Nanobody mutants against Xenopus intestinal fatty acid-binding protein

The target was intestinal fatty acid-binding protein from Xenopus, a small carrier of fatty acids inside cells. The site lay on a helix and its neighbouring loops, and the binder was a 118-residue nanobody. All structures and binding changes here were predicted by computation, not observed in experiments.

Target sequence: MAFDGTWKVDRSENYEKFMEVMGVNIVKRKLGAHDNLKVIIQQDGNNFTVKESSTFRNIEIKFTLAQPFEYSLADGTELNGAWFLQDNQLLGTFTRKDNGKVLQTTRQIIGDELVQTYEYEGTESKRIFKRG

Starting nanobody, the first baseline: QVQLQESGGGLVQAGGSLRLSCAGSGRTSRIYAMAWFRQAPGKEREFVSSILLAYGKTVYRDSVKGRFTIARDNAANAVYLQMNSLKPEDTAVYYCAADYDVNDDAYWGQGTQVTVSS

Here is the predicted structure of the unmutated complex.
């Protein structure tokens, strides 16, 4: 499956500002800006297993396309939402439990890179991963 | 609640060394990360160094890499910043900050003055 494999963050765009708008405190933002995030994705039909390995934590996330699930960000922000697959993109829409605001995110393979985008309250960010 | 108190500031000649300490009191078991920031007169507060307490991962501002070392004191509820090869541009008020877990603003100390004379 196109998303399957081990992905290591290579570079980011506007990520520290995105974390600031998300309410991440400055200590966590400085740590997060230098984090070497690794993501392992396995897809079996509509079912995804995503393993995240970072400075902050190691977690495994399982979700089914179009089915809501709960997810906590590394800073403790709790989300409820779902992933959808459309035009070879993963589209994620998540609502923050603490304020009801919406985080939009996408994952797409462009060339040999996994490009993840984030949009929150008018602020956009990218994290770009290479196969490792 | 957490209260942070810096100490160890002072006047030092260029090329010298100082060790800053940040002691936490209150409910410190929830502190996830600690950091040092500094503010020179007429400038904005800038990041110096941070440490993730559980794993010991450290981050440094480029201009202090190799000269400053942040570390946790294993026996105390404290973090220190060892500052070597000090330069006049390191002159600032140094602030300790703590990430007190969950969705909070950082907690800040009162600051300690470091002055490096040429």
């Amino acid at each position: 499956m196109a998303f399957d494999g081990t992905w290591k963050v290579d570079r980011s765009e506007n990520y520290e500002k995105f974390m600031e708008v998300m309410g991440v405190n400055i200590v966590k933002r400085k740590l997060g800006a230098h984090d070497n995030l690794k993501v392992i994705i396995q897809q079996d039909g509509n079912n995804f297993t995503v393993k995240e390995s970072s400075t902050f934590r190691n977690i495994e996330i399982k979700f089914t396309l179009a089915q809501p699930f709960e997810y906590s960000l590394a800073d403790g922000t709790e989300l409820n939402g779902a992933w959808f697959l459309q035009d070879n993109q993963l589209l994620g829409t998540f609502t923050r439990k603490d304020n009801g605001k919406v985080l939009q995110t996408t994952r797409q393979i462009i060339g040999d890179e996994l490009v993840q985008t984030y949009e929150y309250e008018g602020t956009e960010s990218k994290r770009i991963f290479k196969r490792g | 609640q957490v209260q942070l108190q810096e100490s160890g500031g002072g006047l030092v000649q260029a090329g010298g060394s100082l060790r800053l300490s940040c002691a936490g009191s209150g409910r410190t078991s929830r502190i996830y990360a600690m950091a040092w920031f500094r503010q020179a007169p007429g400038k904005e507060r800038e990041f110096v160094s941070s440490i993730l307490l559980a794993y010991g991962k450290t981050v440094y501002r480029d201009s202090v890499k190799g000269r400053f070392t942040i570390a946790r004191d294993n026996a105390a509820n404290a973090v220190y910043l060892q500052m070597n090869s000090l330069k006049p541009e390191d002159t600032a008020v140094y602030y300790c900050a703590a990430d007190y877990d969950v969705n909070d603003d950082a907690y800040w100390g009162q600051g300690t003055q470091v002055t490096v004379s040429s």

Numbering runs sequentially along each chain, without an antibody scheme. At the start, binder F37, W108, A35 and F47 covered target I26, V27 and K30. In CDR2, S50, L52, K57 and V59 lay over target L31, H34 and T55. In CDR3, D99 formed a salt bridge with target K28, and both D99 and the D104 backbone hydrogen-bonded to target N25.

For the mutant with Y32N, A54R, V102A and N103D, predicted affinity improved greatly, and it became the baseline. In CDR3, D103 took over the backbone hydrogen bond to target N25 from D104, while A102 gave up a faint touch on target K28 and D75. N32 in CDR1 only grazed target K28, and R54 in CDR2 had no steady partner. These small differences did not explain so large a gain.

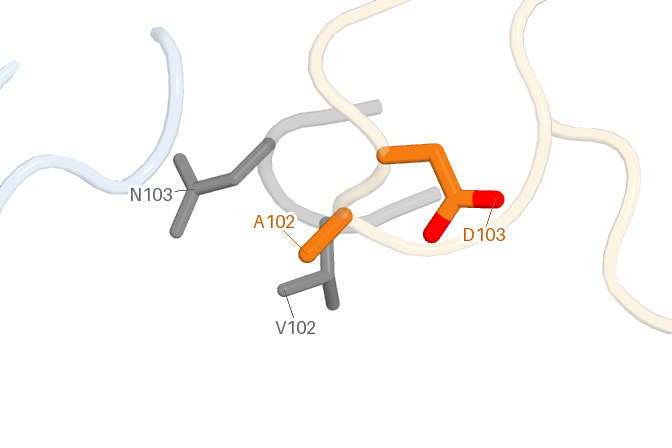
N103D and V102A, with old side chains gray and new ones orange; target residues, blue in the close-ups, are too distant to appear here. These views use one predicted model apiece and draw its polar contacts as dashes; the text follows the consensus of the predictions, so the two can differ.

N32Y with Y55K rendered the binder less potent in the prediction, and the baseline stayed. The restored tyrosine brushed target F56, and K55 hydrogen-bonded to that residue's backbone where Y55 had made no steady contact. An added hydrogen bond was thus no guarantee of a better design.

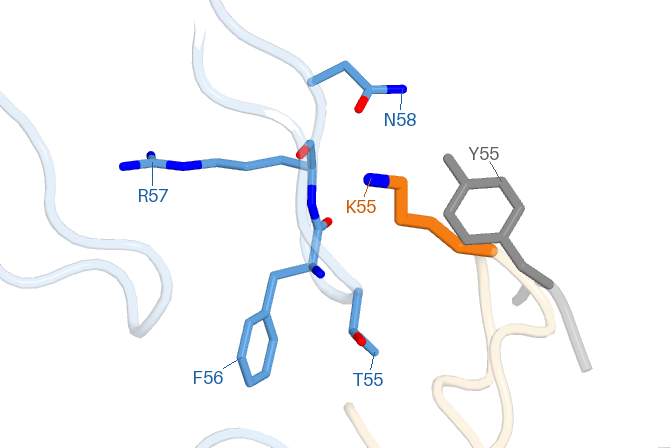
Y55K beside target T55, F56, R57 and N58.

The sequence containing L52Q, A98I, D99Q and D104R was predicted to bind far more loosely. It could not be placed reliably on the target, so its contacts were unknown. L52 had rested on target T55, and D99 had paired with target K28. Removing two acids and adding an arginine near that lysine may have been unfavourable.

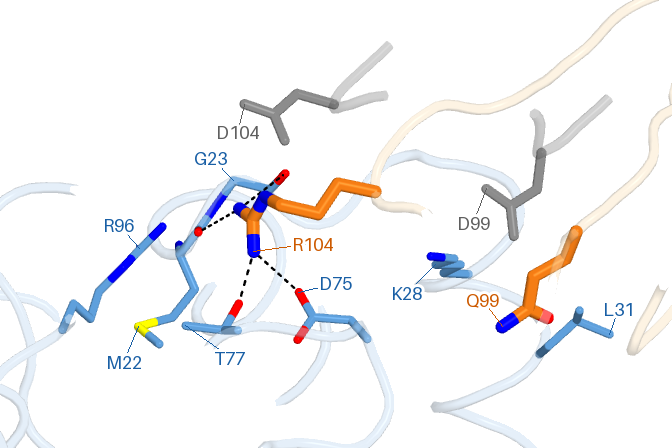
D99Q and D104R with target residues including G23, K28, L31 and D75.

The next mutant carried A33K, A98Y, D99Y and D104Y, and the predicted call was greatly reduced binding. Its position was also uncertain. Binder A33 and A98 had both sat close to target V27, so larger residues may have crowded the helix, and tyrosine at 99 could not keep the salt bridge.

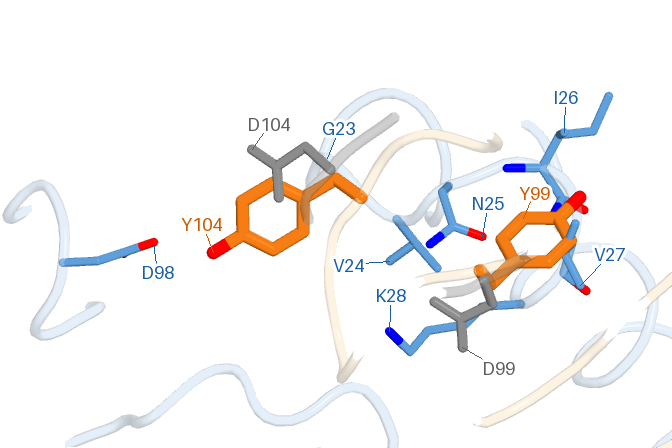
D104Y and D99Y laid onto the baseline pose, near target N25, I26, V27 and K28.

With S29P, I51W and K57R, computed affinity fell sharply, and no dependable pose emerged. Of the three original residues, only K57 had steadily touched the target, at T55. Arginine kept the positive charge with a broader tip, but the cause of the drop was unclear.

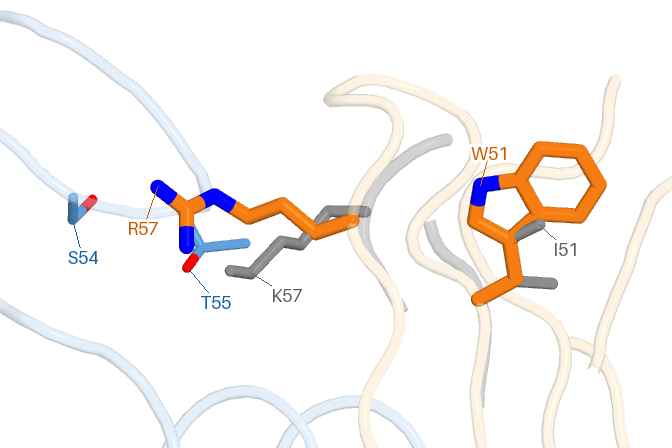
K57R and I51W laid onto the baseline pose, near target S54 and T55.

A33P, S50D and D104E made the binder a weaker one in the model. P33 pressed more closely on target V27 and L31 than alanine had, but D50 put a charge against the same leucine, probably a poor match for its nonpolar surface. E104 only brushed target N25, and binder D103 lost its backbone bond to it.

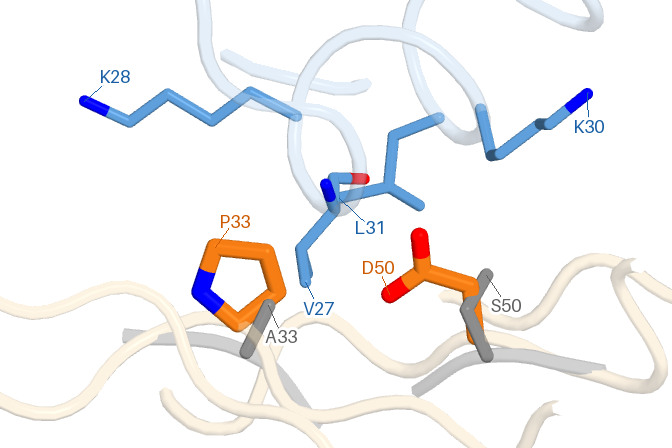
A33P and S50D against target V27, K28, K30 and L31.

The mutant containing S29P, A33G and I51W was expected to bind more tightly and became the baseline. P29 stayed clear of the target, and G33 and W51 only grazed target L31, but the pose shifted. Binder N32, F37 and L52 now packed against target F56, V27 and L31 respectively, while A35, S50 and K57 lost their earlier packing. S29P and I51W had fared badly alongside K57R, so their effect apparently depended on context. Glycine may have given the CDR loops room to settle differently.

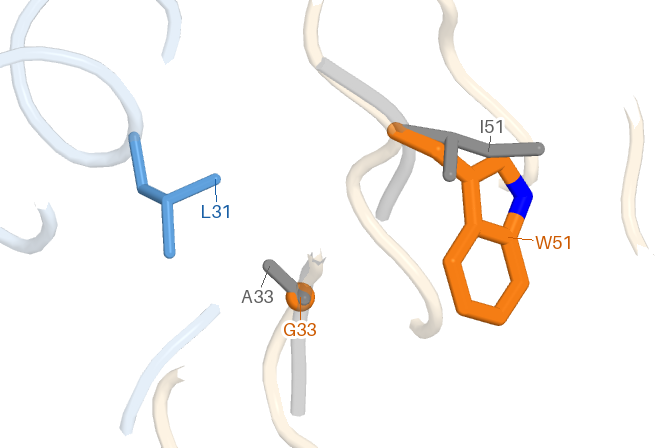
A33G and I51W near target L31, with the old binder laid onto the new pose.

For W51F, A97F, D104I and D105N together, the prediction was a large loss of binding, with no trustworthy placement. In the baseline, A97 packed against target V27, where a phenyl ring may not have fitted. The D104 backbone had been bonded to target N25, while W51 and D105 had made only slight contact.

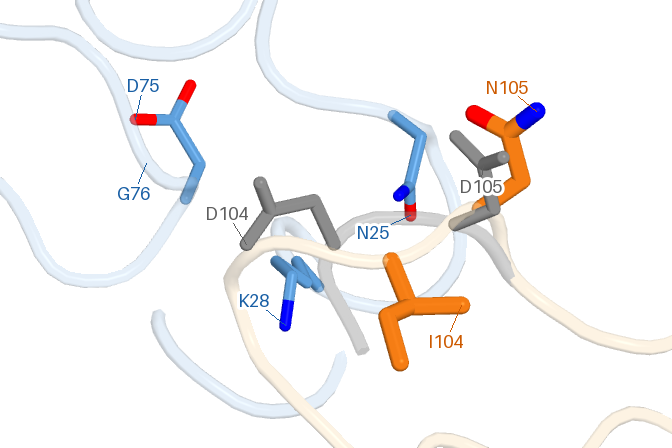
D104I and D105N laid onto the baseline pose, near target N25, K28, D75 and G76.

For the R54E, Y55K and K57F mutant, modelled affinity declined. These CDR2 residues formed a polar network in the baseline: R54 bonded to the backbone of target S54, Y55 to target D35 and the backbone of N36 and T55, and K57 to target N36 and the H34 backbone. After mutation the pose moved, E54 lost contact and K55 only skimmed the target. F57 packed on target L31, H34 and T55, which seemingly did not make up for the lost bonds.

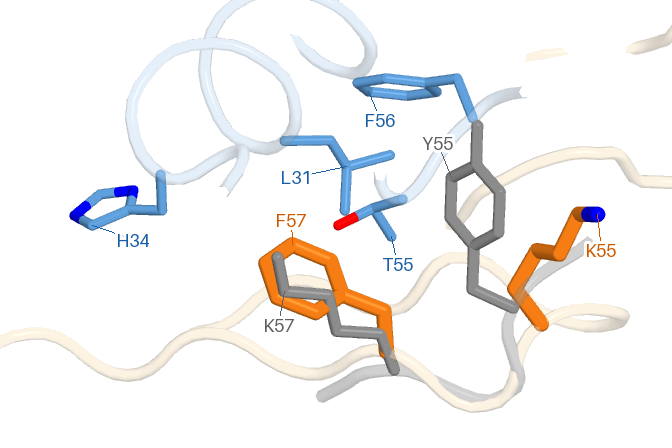
Y55K and K57F near target L31, H34, T55 and F56, with the old binder laid onto the new pose.

W51L, R54V and V59Y left the binder far less potent by prediction. L51 and Y59 kept their predecessors' contacts with target L31 and H34. V54, short and nonpolar, no longer reached target S54 or T55, and binder Y55 lost its bond to target D35, suggesting that these CDR2 neighbours supported each other.

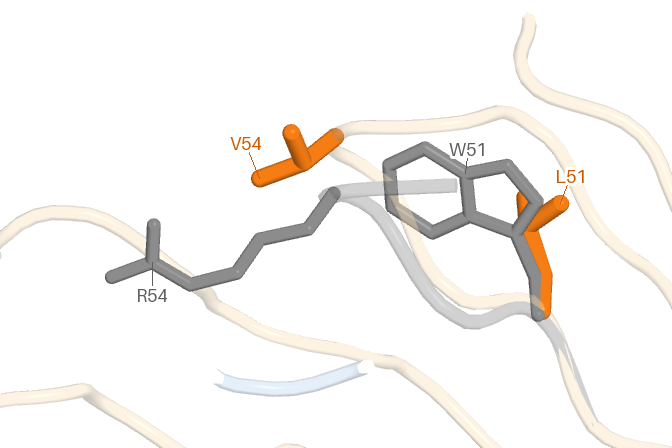
R54V and W51L, with the old binder laid onto the new pose and no target residue close enough to draw.

The sequence with Y55N and A98W bound much more loosely in the model. N55 only brushed target T55, where the tyrosine ring had spanned target D35, N36, S54 and T55. Binder K57 also lost both hydrogen bonds. W98 found no steady contact, so its bulk added nothing visible to the interface.

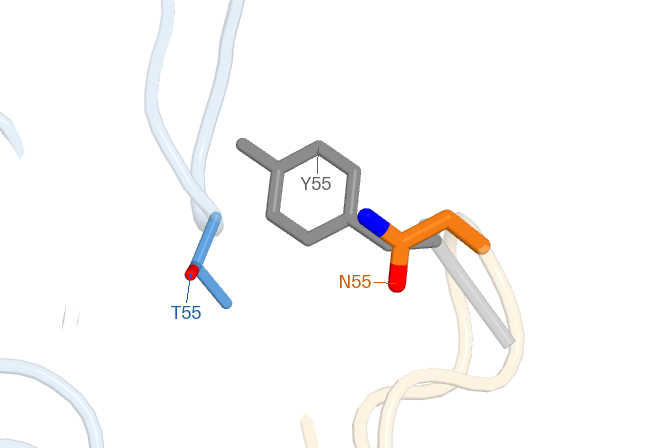
Y55N near target T55, with the old binder laid onto the new pose.

N32K and D99L came next, and were predicted to reduce binding greatly. K32 still packed on target F56 and bonded to its backbone. L99 covered target V27, K28, L31 and F56 but could not form the salt bridge to K28, and binder Y55 again let go of target D35. The extra nonpolar contact appeared to be a poor trade for these polar ones.

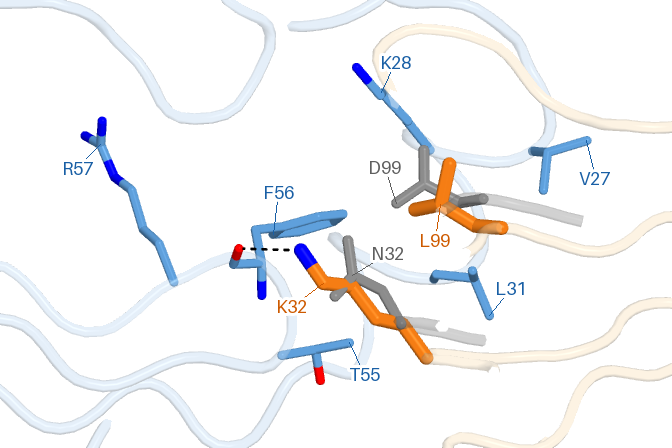
D99L and N32K among target V27, K28, L31, T55, F56 and R57.

For D104L with D105E, predicted affinity held about steady, and the baseline was kept. L104 retained the bond to target N25, which used the binder's backbone and so needed no aspartate, and it added packing on target D75 and G76. E105, like D105, only grazed target N25.

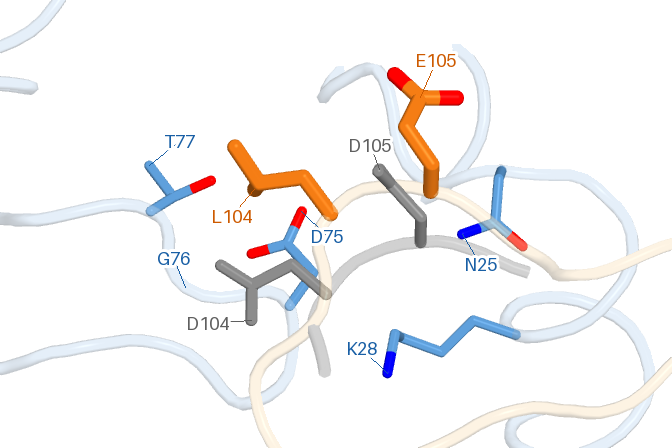
D104L and D105E near target N25, K28, D75, G76 and T77.

S50A, R54H, Y55R and D101W rendered the binder much less potent in the computation. A50 remained at the edge of target L31, and W101 reached target A74. H54 still lay on target T55 but lacked arginine's bond to target S54. R55 bonded to target S53 while giving up D35 and N36, so the damage plausibly lay in the CDR2 network.

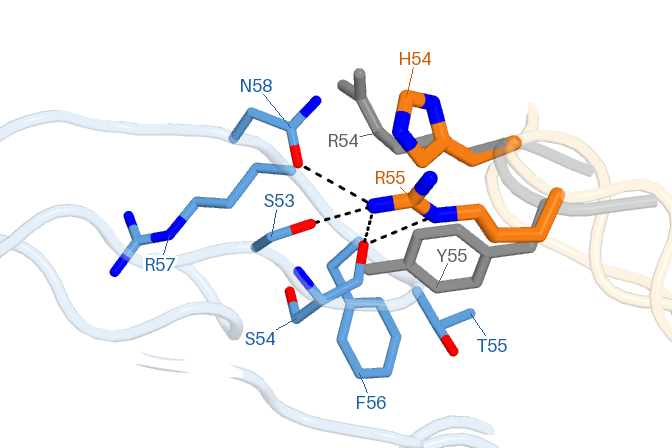
Y55R and R54H along target S53 to N58, with the old binder laid onto the new pose.

The mutant containing S50V and T58P was predicted to bind more tightly and became the baseline. V50 packed against target L31, which serine had only grazed, a natural pairing of nonpolar side chains. Position 58 had no steady contact before or after, though proline may have stiffened CDR2. Binder D99 and A106 gained packing on target V27 and N25 respectively, while F37 and A97 lost some on the helix.

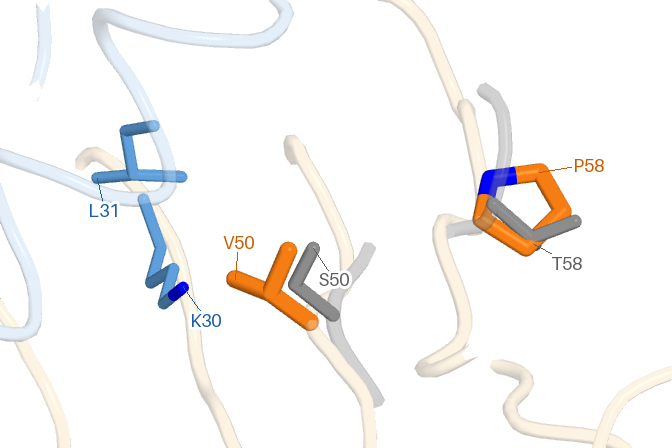
S50V and T58P with target K30 and L31.

With N32I, W51L, L52T and V59L, the predicted call was much weaker binding. The pose shifted, I32 lost the packing on target F56, and L51 drew away from target L31. T52 traded target H34 for T55, while L59 touched both target L31 and H34. Binder R54 lost its hold on target S54 and T55, perhaps because CDR2 was now seated differently.

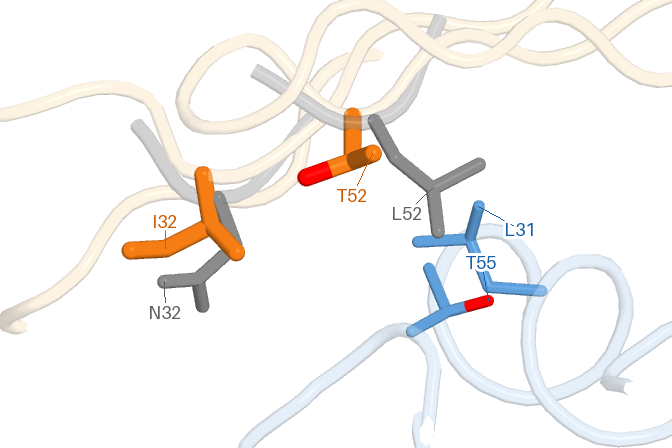
L52T and N32I near target L31 and T55, with the old binder laid onto the new pose.

For the R54G, V59A, D104F and A106L mutant, expected affinity dropped steeply. A59 and L106 kept their partners, but F104 lost the backbone bond to target N25. Glycine had no side chain to replace R54's bonds to the backbone of target S54 and T55, and binder Y55 once more parted from target D35.

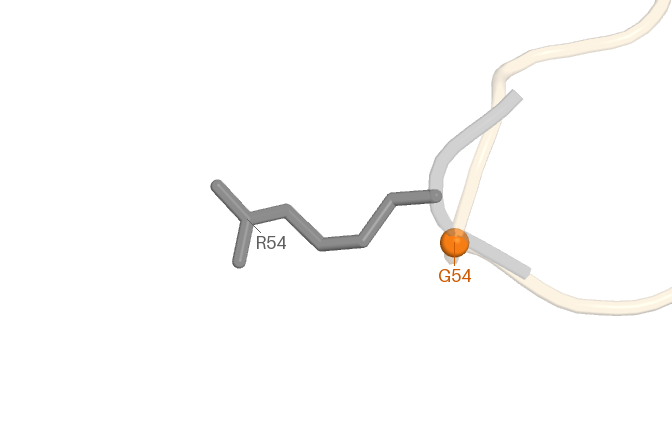
R54G, with the old binder laid onto the new pose and no target residue close enough to draw.

Y55K, K57P, D99A and Y100K made the binder far less potent in the prediction. K55 kept only packing on target T55, P57 lost contact, and binder R54 lost its bonds too. A99 could not pair with target K28, and K100 merely brushed target F56. Both polar anchors were disrupted at once, which probably accounted for the loss.

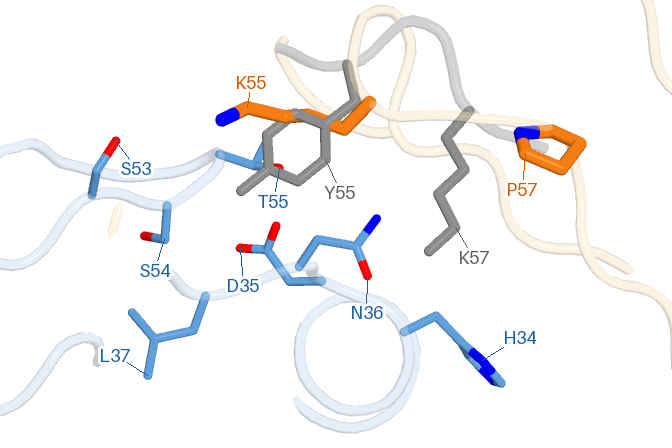
Y55K and K57P beside target H34 to L37 and S53 to T55.

The best design was the baseline reached with S50V and T58P. It also carried S29P, Y32N, A33G, I51W, A54R, V102A and N103D, and it was predicted to bind far better than the start, with a confidently modelled interface.

Final sequence: QVQLQESGGGLVQAGGSLRLSCAGSGRTPRINGMAWFRQAPGKEREFVSVWLLRYGKPVYRDSVKGRFTIARDNAANAVYLQMNSLKPEDTAVYYCAADYDADDDAYWGQGTQVTVSS

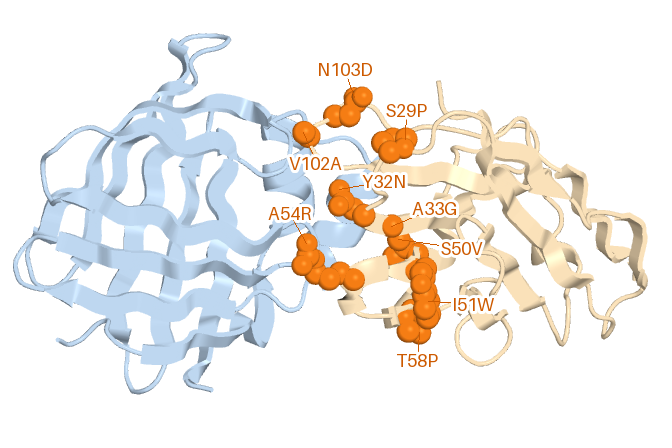
The final complex, with the target pale blue, the binder pale orange and side chains that differ from the start as orange spheres.

Since mutations always came in groups, the preferences at single positions remained inferences. Against the target helix, the predictions favoured nonpolar cover: binder F37 and W108 on target I26, F47 on K30, V50 and L52 on L31, and V59 on H34. They also favoured an acid at binder 99 facing target K28, and a small residue at binder 33. Against the target's D35–N36 and S54–T55 segments, they favoured long hydrogen-bond donors at binder 54 and 57, arginine and lysine, with a tyrosine at 55 that both packed and bonded. Binder N32 rested on target F56, and position 104 tolerated leucine while its backbone still reached target N25. The changes to avoid, by these predictions, were replacing binder R54, Y55, K57 or D99, adding bulk at binder 97 or 98, and placing a charge against target L31.